# Mutating a nanobody against a bacterial acylphosphatase

The target is a bacterial acylphosphatase: MAIAKRLIISGRVQGVGFRYFAQSTALAYKLKGWVRNLSDGTVELHVEGEESNYESFKQALRDGNRFVGVEHIHETESSEEGHRKFDIRY

The starting nanobody, numbered sequentially along its chain, is: EVQLVESGGGLVQPGGSLRLSCAASGRTIIHYILAWYRQAPGKGRELVAGISILNDTKYADSVKGRFTISRDNAKNTLYLQMNSLRPEDTAVYYCAAVYVGEIGGLSYEESAFEYWGQGTLVTVSS

In silico complex, binder last:
């Protein structure tokens, strides 16, 4: 089942390589979309793909790595935008 | 932290089979990219096989068709089934792990892997 979601992520997520971590993780889970920093210190994502891969991706972000610390993920429904890759936006 | 412990090595005759296990502890391996490497006496460590978080596999040319990598996330264990063993397969075999997203693009370069086991010796000799 395909999904499209919008995420707002808070925590230790800016200045720690989070956007590259998210992009690499999305690629590994065969997901498409984009990620960008917001001025309030949070990170916004749009994610499209297979539902079970998305759930695994979300959990991998929540668990984090030694630099990234996710405190909260605010998830809302979105519409497919037809992305072919997962881009970092500025 | 992830700790990795290999087992299943030993002495086997040419043409024989062995199954290596790599037990992981500390964290579940579900989000880890995993690999087997080996190091023969006097040589550098080389990739034998890798497996992604979606079970896509990669094999060194020298082992294709003879070795099979697999993972069991419920048992937190990585396996290497080695068939049709040859003397040139003699080496210390290491399991390795890296968390998904730690590096861009997966090429299974040795430097990409963060966690390593202590190794298990496989000797193929008559």

Every structure and binding outcome here is a computed prediction, with no affinity measurement behind it.

Design 1. Mutating Ile53 to Asp, in the binder's CDR2 loop, is predicted to be strongly deleterious compared with the starting sequence, our first baseline. The isoleucine rests against the target's Ala28 and Tyr29, while the mutant cannot be placed on the target with confidence. A methyl group and an aromatic ring probably offer too little to repay the cost of stripping water from a charged carboxylate. Ile53 stays.

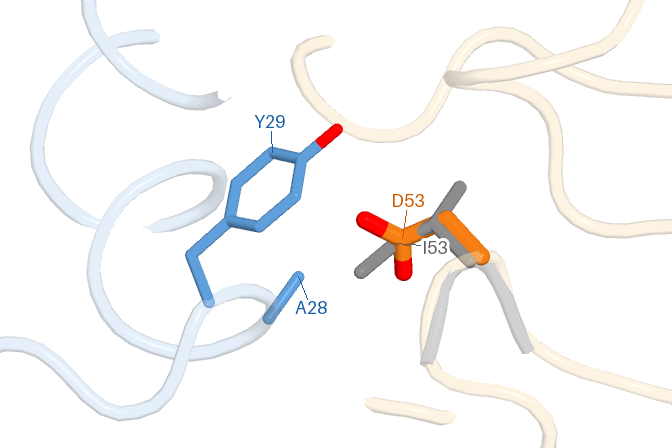
Ile53 to Asp, overlaid on the baseline pose, with the old side chain in gray, the new one in orange and the target's Ala28 and Tyr29 in blue. These views use one predicted model apiece and draw its polar contacts as dashes; the text counts only contacts that most of the models share.

Design 2. In the binder's CDR3, Val100 to Pro is also predicted to be highly deleterious. Valine sits against Thr25 and Tyr29 on a target helix, and with proline no reliable binding mode emerges. The two residues are similar in size, but proline restricts the backbone and has no amide hydrogen, so the loop may no longer fit the helix. The baseline is unchanged.

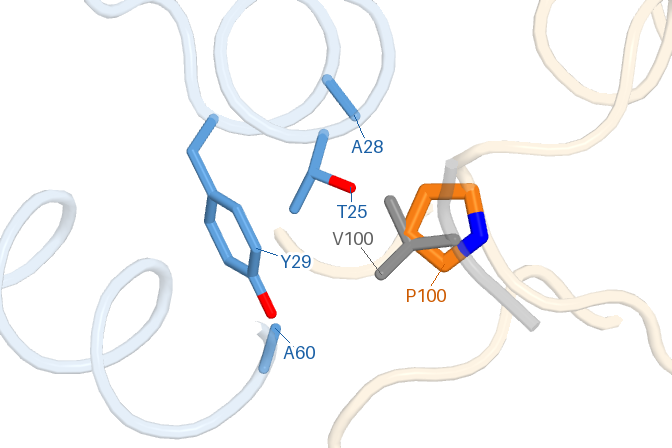
Val100 to Pro, beside the target's Thr25, Ala28, Tyr29 and Ala60.

Design 3. Changing the neighboring CDR3 residue, Tyr99 to Leu, is predicted to be deleterious. Tyrosine contacts the target's Phe21 and Gly64 and forms a hydrogen bond to the backbone of its Ala60. The leucine variant has no dependable pose. Leucine is hydrophobic but has neither a flat ring nor a hydroxyl, and either loss could matter. The baseline keeps Tyr99.

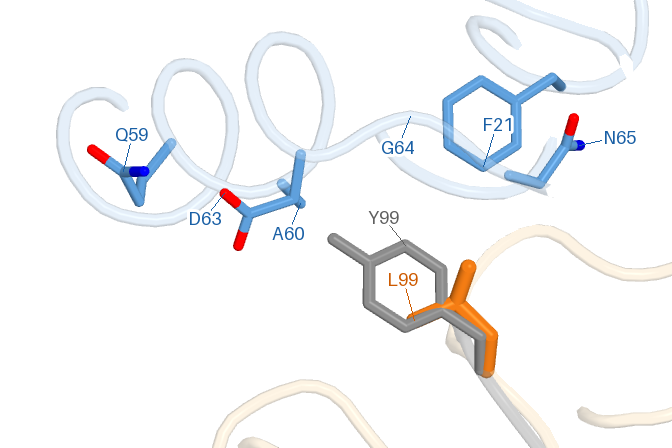
Tyr99 to Leu, among target residues including Phe21, Ala60 and Gly64.

Design 4. A strongly deleterious effect is predicted for His31 to Gln, in the binder's CDR1. Histidine hydrogen-bonds to the target's Tyr29 while leaning on its Ser56 and Ala60, linking separate helical stretches. With glutamine, the arrangement of the complex becomes uncertain. Glutamine can form hydrogen bonds too, which suggests that the compact, rigid shape of the histidine ring matters alongside its polarity. The mutation is dropped.

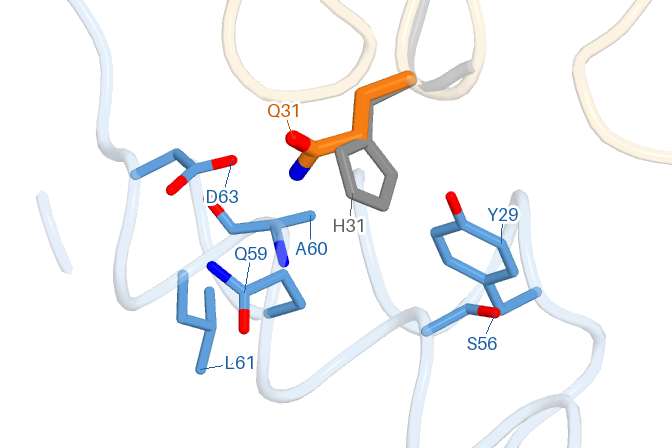
His31 to Gln, laid onto the baseline pose near the target's Tyr29, Ser56, Gln59 and Ala60.

Design 5. Gly101 to Pro, in CDR3, is predicted to be severely deleterious. The glycine only grazes the target's Phe21, Ser24 and Thr25, yet replacing it leaves the binder without a convincing placement. Having no side chain, glycine may let the loop pass close to the helix or bend in a way other residues resist. Gly101 remains.

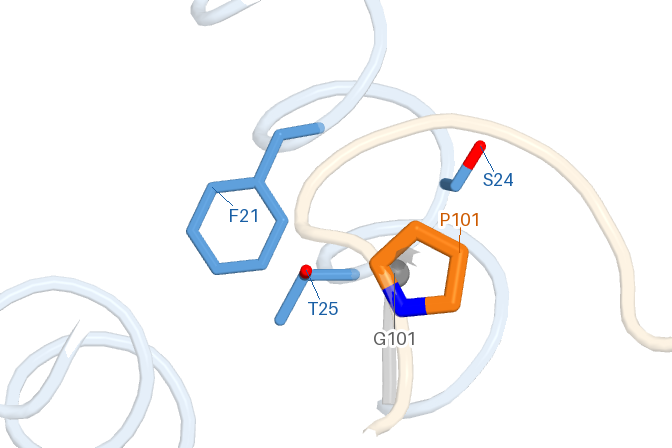
Gly101 to Pro, superimposed on the baseline pose with the target's Phe21, Ser24 and Thr25.

Design 6. Trimming Ile30 to Val in CDR1 is predicted to be beneficial. Both side chains just brush the target's Tyr29, so the local contacts do not explain the gain. Elsewhere, the binder's Leu106 picks up a hydrophobic contact with the target's Leu27, which could reflect a small shift in how the nanobody sits. The Val30 design becomes the baseline.

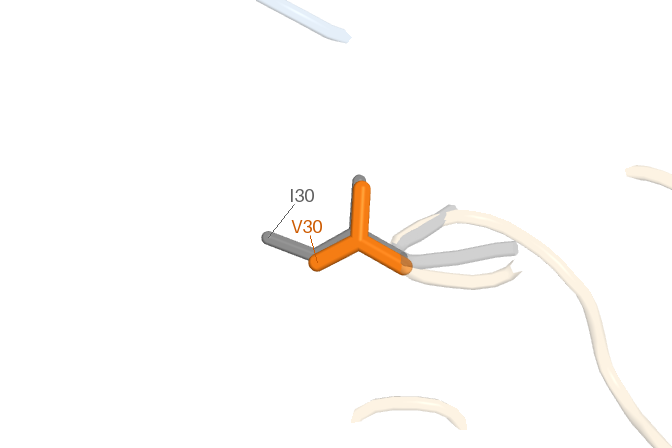
Ile30 to Val, with no target residue near enough to be drawn.

Design 7. On this new baseline, Tyr99 to Arg in CDR3 is predicted to be deleterious. Arginine preserves tyrosine's contact with the target's Phe21 and its hydrogen bond to the Ala60 backbone, and adds a bond to the Gly64 backbone. The cost seems to fall on its neighbors. The binder's Val100 gains the target's Ala28 but loses Thr25 and Tyr29, and the binder's Glu102 gives up its hydrogen bond to the target's Asn65. An extra bond at the mutated site need not improve the loop as a whole, and Tyr99 stays.

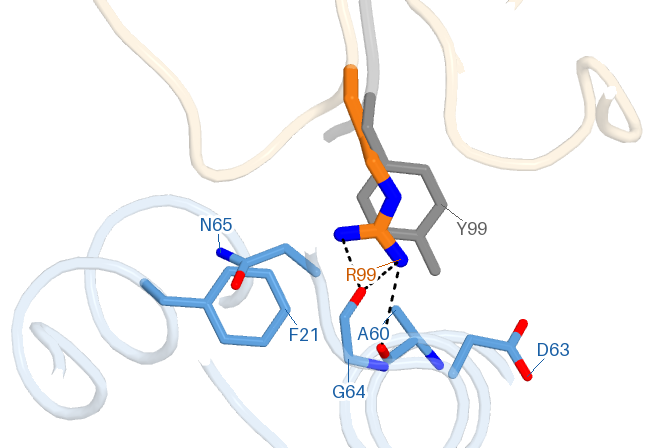
Tyr99 to Arg, with the target's Phe21, Ala60, Asp63, Gly64 and Asn65.

Design 8. The CDR2 mutation Ile53 to Pro is predicted to be beneficial. Where isoleucine touches the target's Ala28 and Tyr29, proline keeps only Tyr29. In the binder's CDR3, Tyr99 now presses against the target's Ala60, and Val100 gains contact with Ala28 as Leu106 loses it. Unlike aspartate, proline keeps this spot nonpolar, and its compact ring may steady CDR2 or let CDR3 settle more favorably. Pro53 joins Val30 in the baseline.

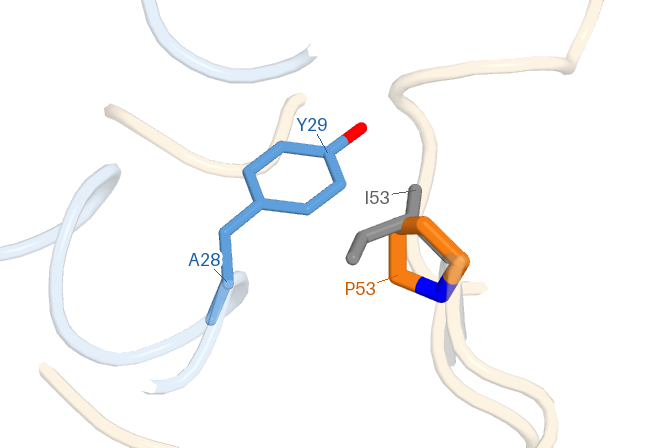
Ile53 to Pro, next to the target's Ala28 and Tyr29.

Design 9. His31 to Leu, in CDR1, is predicted to be highly deleterious. In the current baseline, histidine hydrogen-bonds to the target's Tyr29 and lies against its Ser56, Gln59 and Ala60. The leucine design yields no trustworthy complex. Its branched hydrocarbon side chain cannot make that hydrogen bond and probably suits these partly polar surroundings poorly. His31 is retained.

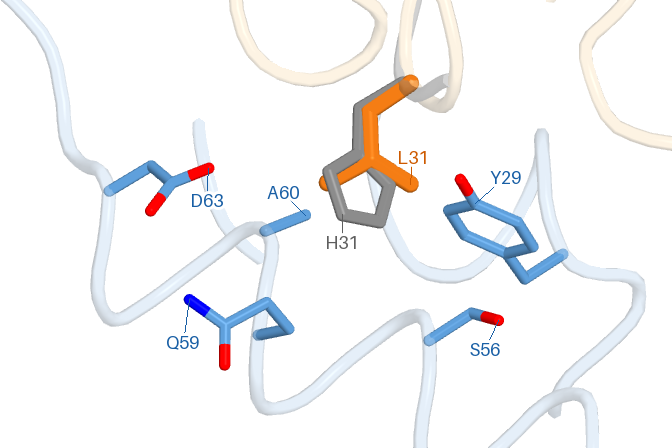
His31 to Leu, overlaid on the baseline pose beside the target's Tyr29, Ser56, Gln59 and Ala60.

Design 10. Enlarging Val100 to Leu in CDR3 has a strongly deleterious predicted effect. Valine now nestles among the target's Thr25, Ala28 and Tyr29, whereas the leucine variant finds no well-defined position. Leucine is nonpolar too and only a carbon larger. Taken with the proline result at this position, that points to a site that is selective for valine's short, branched shape. The baseline holds.

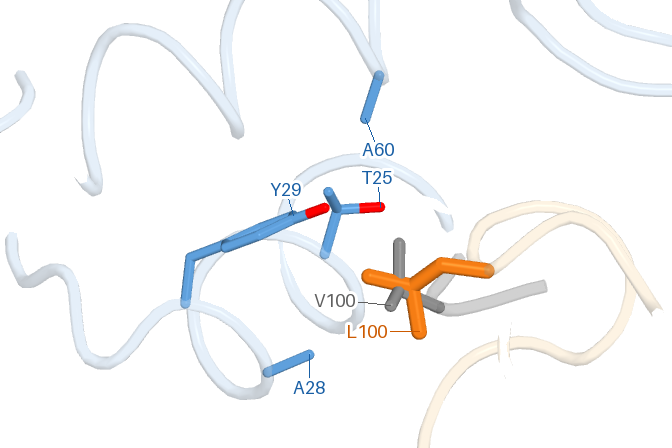
Val100 to Leu, with the target's Thr25, Ala28, Tyr29 and Ala60.

Design 11. Tyr99 to Lys, in CDR3, is predicted to be deleterious. Tyrosine lies against the target's Phe21 and Ala60 and bonds to the Ala60 backbone. Lysine trades all of this for contact with the target's Asp63 and hydrogen bonds to the backbone of Asp63 and Gly64, while the binder's Leu106 regains the target's Ala28. Polar bonds from a flexible chain apparently do not make up for the ring's fit, and the mutation is set aside.

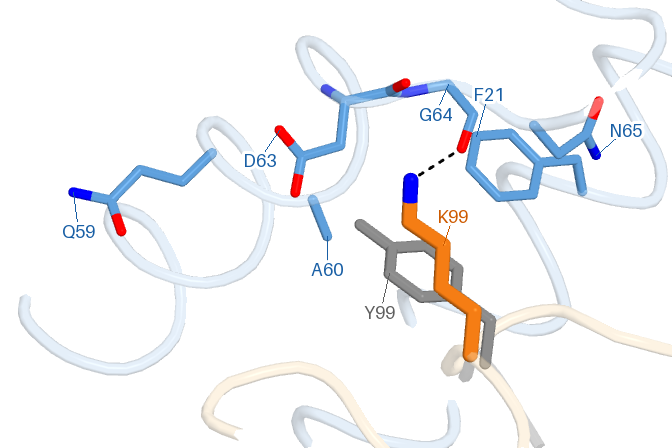
Tyr99 to Lys, near target residues including Phe21, Ala60, Asp63 and Gly64.

Design 12. For His31 to Tyr in CDR1, the prediction is severely deleterious. Histidine bonds to the target's Tyr29 and fits against its Ser56, Gln59 and Ala60, but the tyrosine design cannot be reliably positioned. Tyrosine offers both a ring and a hydrogen-bonding group, though its greater length probably crowds the site or puts that group in the wrong place. Histidine stays in the baseline.

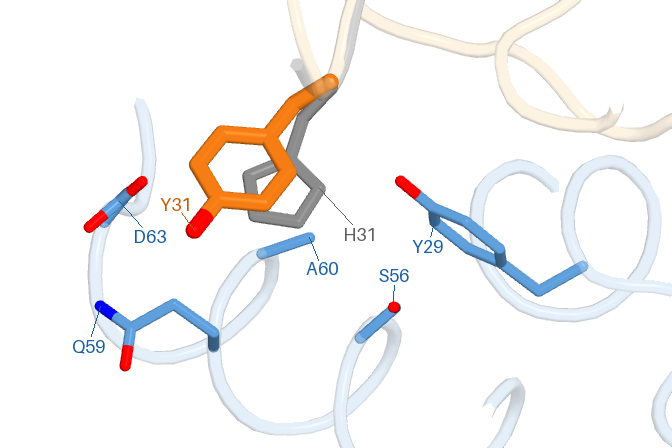
His31 to Tyr, placed on the baseline pose with the target's Tyr29, Ser56, Gln59 and Ala60.

Design 13. Changing Gly101 to Leu in CDR3 is predicted to be strongly deleterious. Glycine skims the target's Tyr20, Phe21, Ser24 and Thr25, and with leucine the binding mode is unresolved. Leucine lacks proline's backbone-locking ring yet also fares badly, which suggests a need for glycine's small size or unusual flexibility. A residue can matter while making very little contact, and Gly101 is kept.

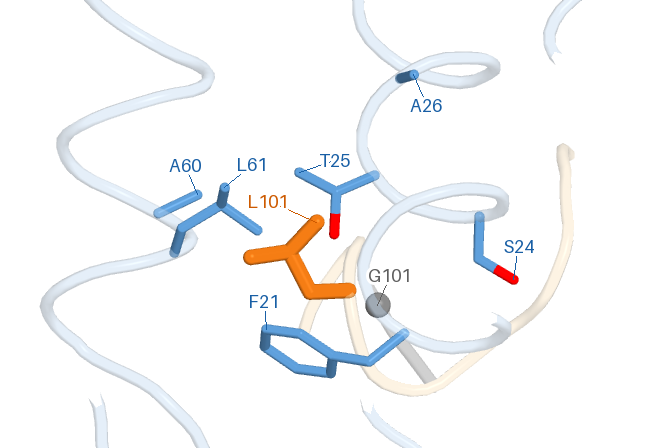
Gly101 to Leu, laid onto the baseline pose among target residues including Phe21, Ser24 and Thr25.

Design 14. Further along CDR3, Gly104 to Thr is predicted to be roughly neutral. Glycine makes glancing contact with the target's Ser24, and threonine makes similarly light contact with its Tyr20. This part of the loop seems to have room for a small side chain without gaining anything from it. With no clear advantage to the mutation, the baseline keeps Gly104.

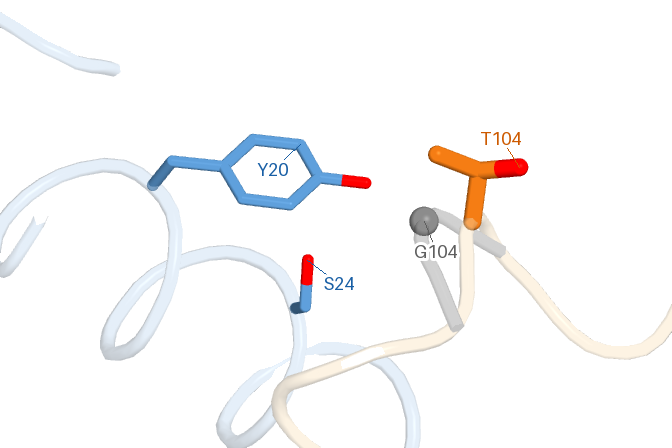
Gly104 to Thr, beside the target's Tyr20 and Ser24.

Design 15. Shortening Tyr99 to Thr in CDR3 is predicted to be deleterious. Tyrosine reaches the target's Phe21 and Ala60, but threonine makes no lasting contact with the target. The binder's Glu102 also loses its hydrogen bond to the target's Asn65, although Leu106 picks up the target's Ala28. Threonine has a hydroxyl, but is presumably too short to deliver it to the Ala60 backbone. Tyr99 remains.

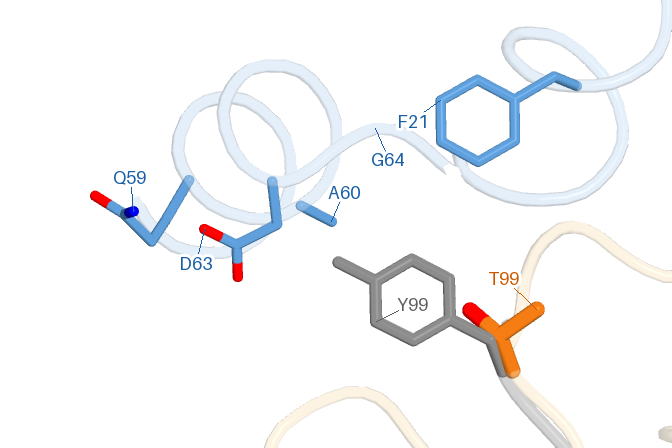
Tyr99 to Thr, with the target's Phe21, Gln59, Ala60, Asp63 and Gly64.

Design 16. A highly deleterious outcome is predicted for Asp56 to Trp, in CDR2. The aspartate forms a salt bridge with the target's Lys30, and the tryptophan variant gives no credible bound structure. The mutation removes a complementary charge and adds a bulky ring at once, so either change could be responsible. The baseline retains Asp56.

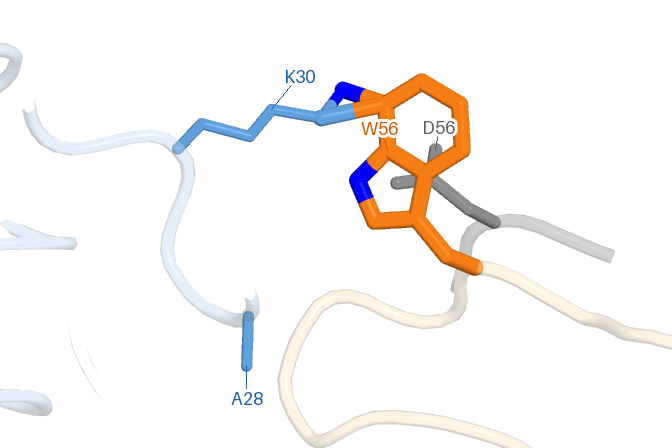
Asp56 to Trp, near the target's Ala28 and Lys30.

Design 17. In the binder's CDR1, Val30 to Lys is predicted to be beneficial. Valine scarcely reaches the target's Tyr29, whereas lysine forms a hydrogen bond with its Gln59. In CDR3, the backbones of Val100 and Gly104 also gain hydrogen bonds to the target's Ser24. A long side chain with a polar tip seems to put an underused position to work, though the CDR3 bonds may share in the gain. Lys30 enters the baseline.

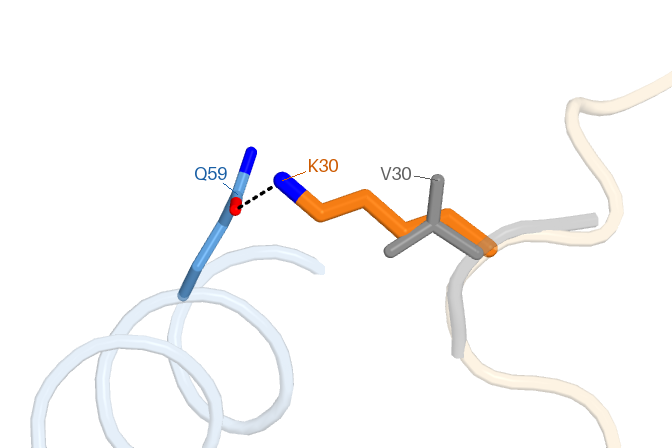
Val30 to Lys, with the target's Gln59.

The best design overall is design 17, which differs from the start by Ile30 to Lys and Ile53 to Pro. It is predicted to be a far better binder than the starting nanobody, and its interface is modelled with confidence.

Its sequence is: EVQLVESGGGLVQPGGSLRLSCAASGRTIKHYILAWYRQAPGKGRELVAGISPLNDTKYADSVKGRFTISRDNAKNTLYLQMNSLRPEDTAVYYCAAVYVGEIGGLSYEESAFEYWGQGTLVTVSS

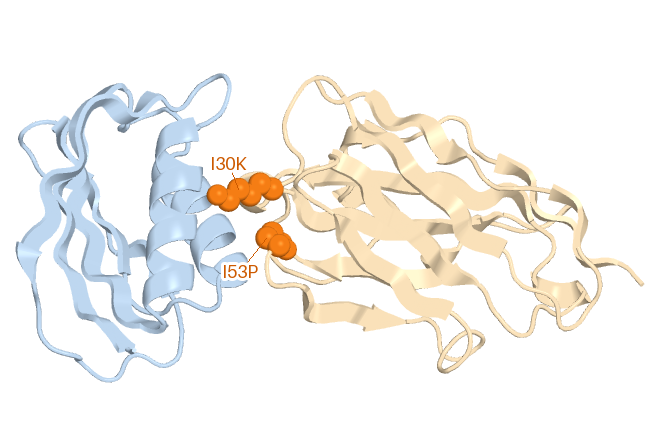
The whole final complex, with the target in pale blue, the binder in pale orange and the side chains that differ from the start as orange spheres.

The predictions favor a binder that fits closely against the target's helices, around Phe21 through Tyr29 and Ser56 through Ala60. The binder's His31, Tyr99 and Val100 appear to carry the core of this interface. Position 31 favors a small polar ring that can bond to the target's Tyr29. Position 99 favors an aromatic ring with a hydroxyl, able to meet the target's Phe21 and the backbone of Ala60. Position 100 favors a short, branched hydrophobic side chain against the target's Thr25, Ala28 and Tyr29, followed by glycine at binder position 101.

Around that core, the predictions favor a compact, nonpolar proline at binder position 53, an aspartate at 56 to pair with the target's Lys30, and a long lysine at binder position 30 to reach the target's Gln59. The binder's Leu54 lies against the target's Tyr29, Lys30 and Asn53, and its Glu102 bonds to the target's Asn65, but neither is mutated here, so their preferences remain open.

The changes to avoid most, on these predictions, are a negative charge at binder position 53, proline or added bulk at 100 and 101, a large aromatic in place of the salt bridge at 56, and replacement of His31. Giving up the Tyr99 ring carries a smaller but clear predicted cost, even when the substitute makes new hydrogen bonds.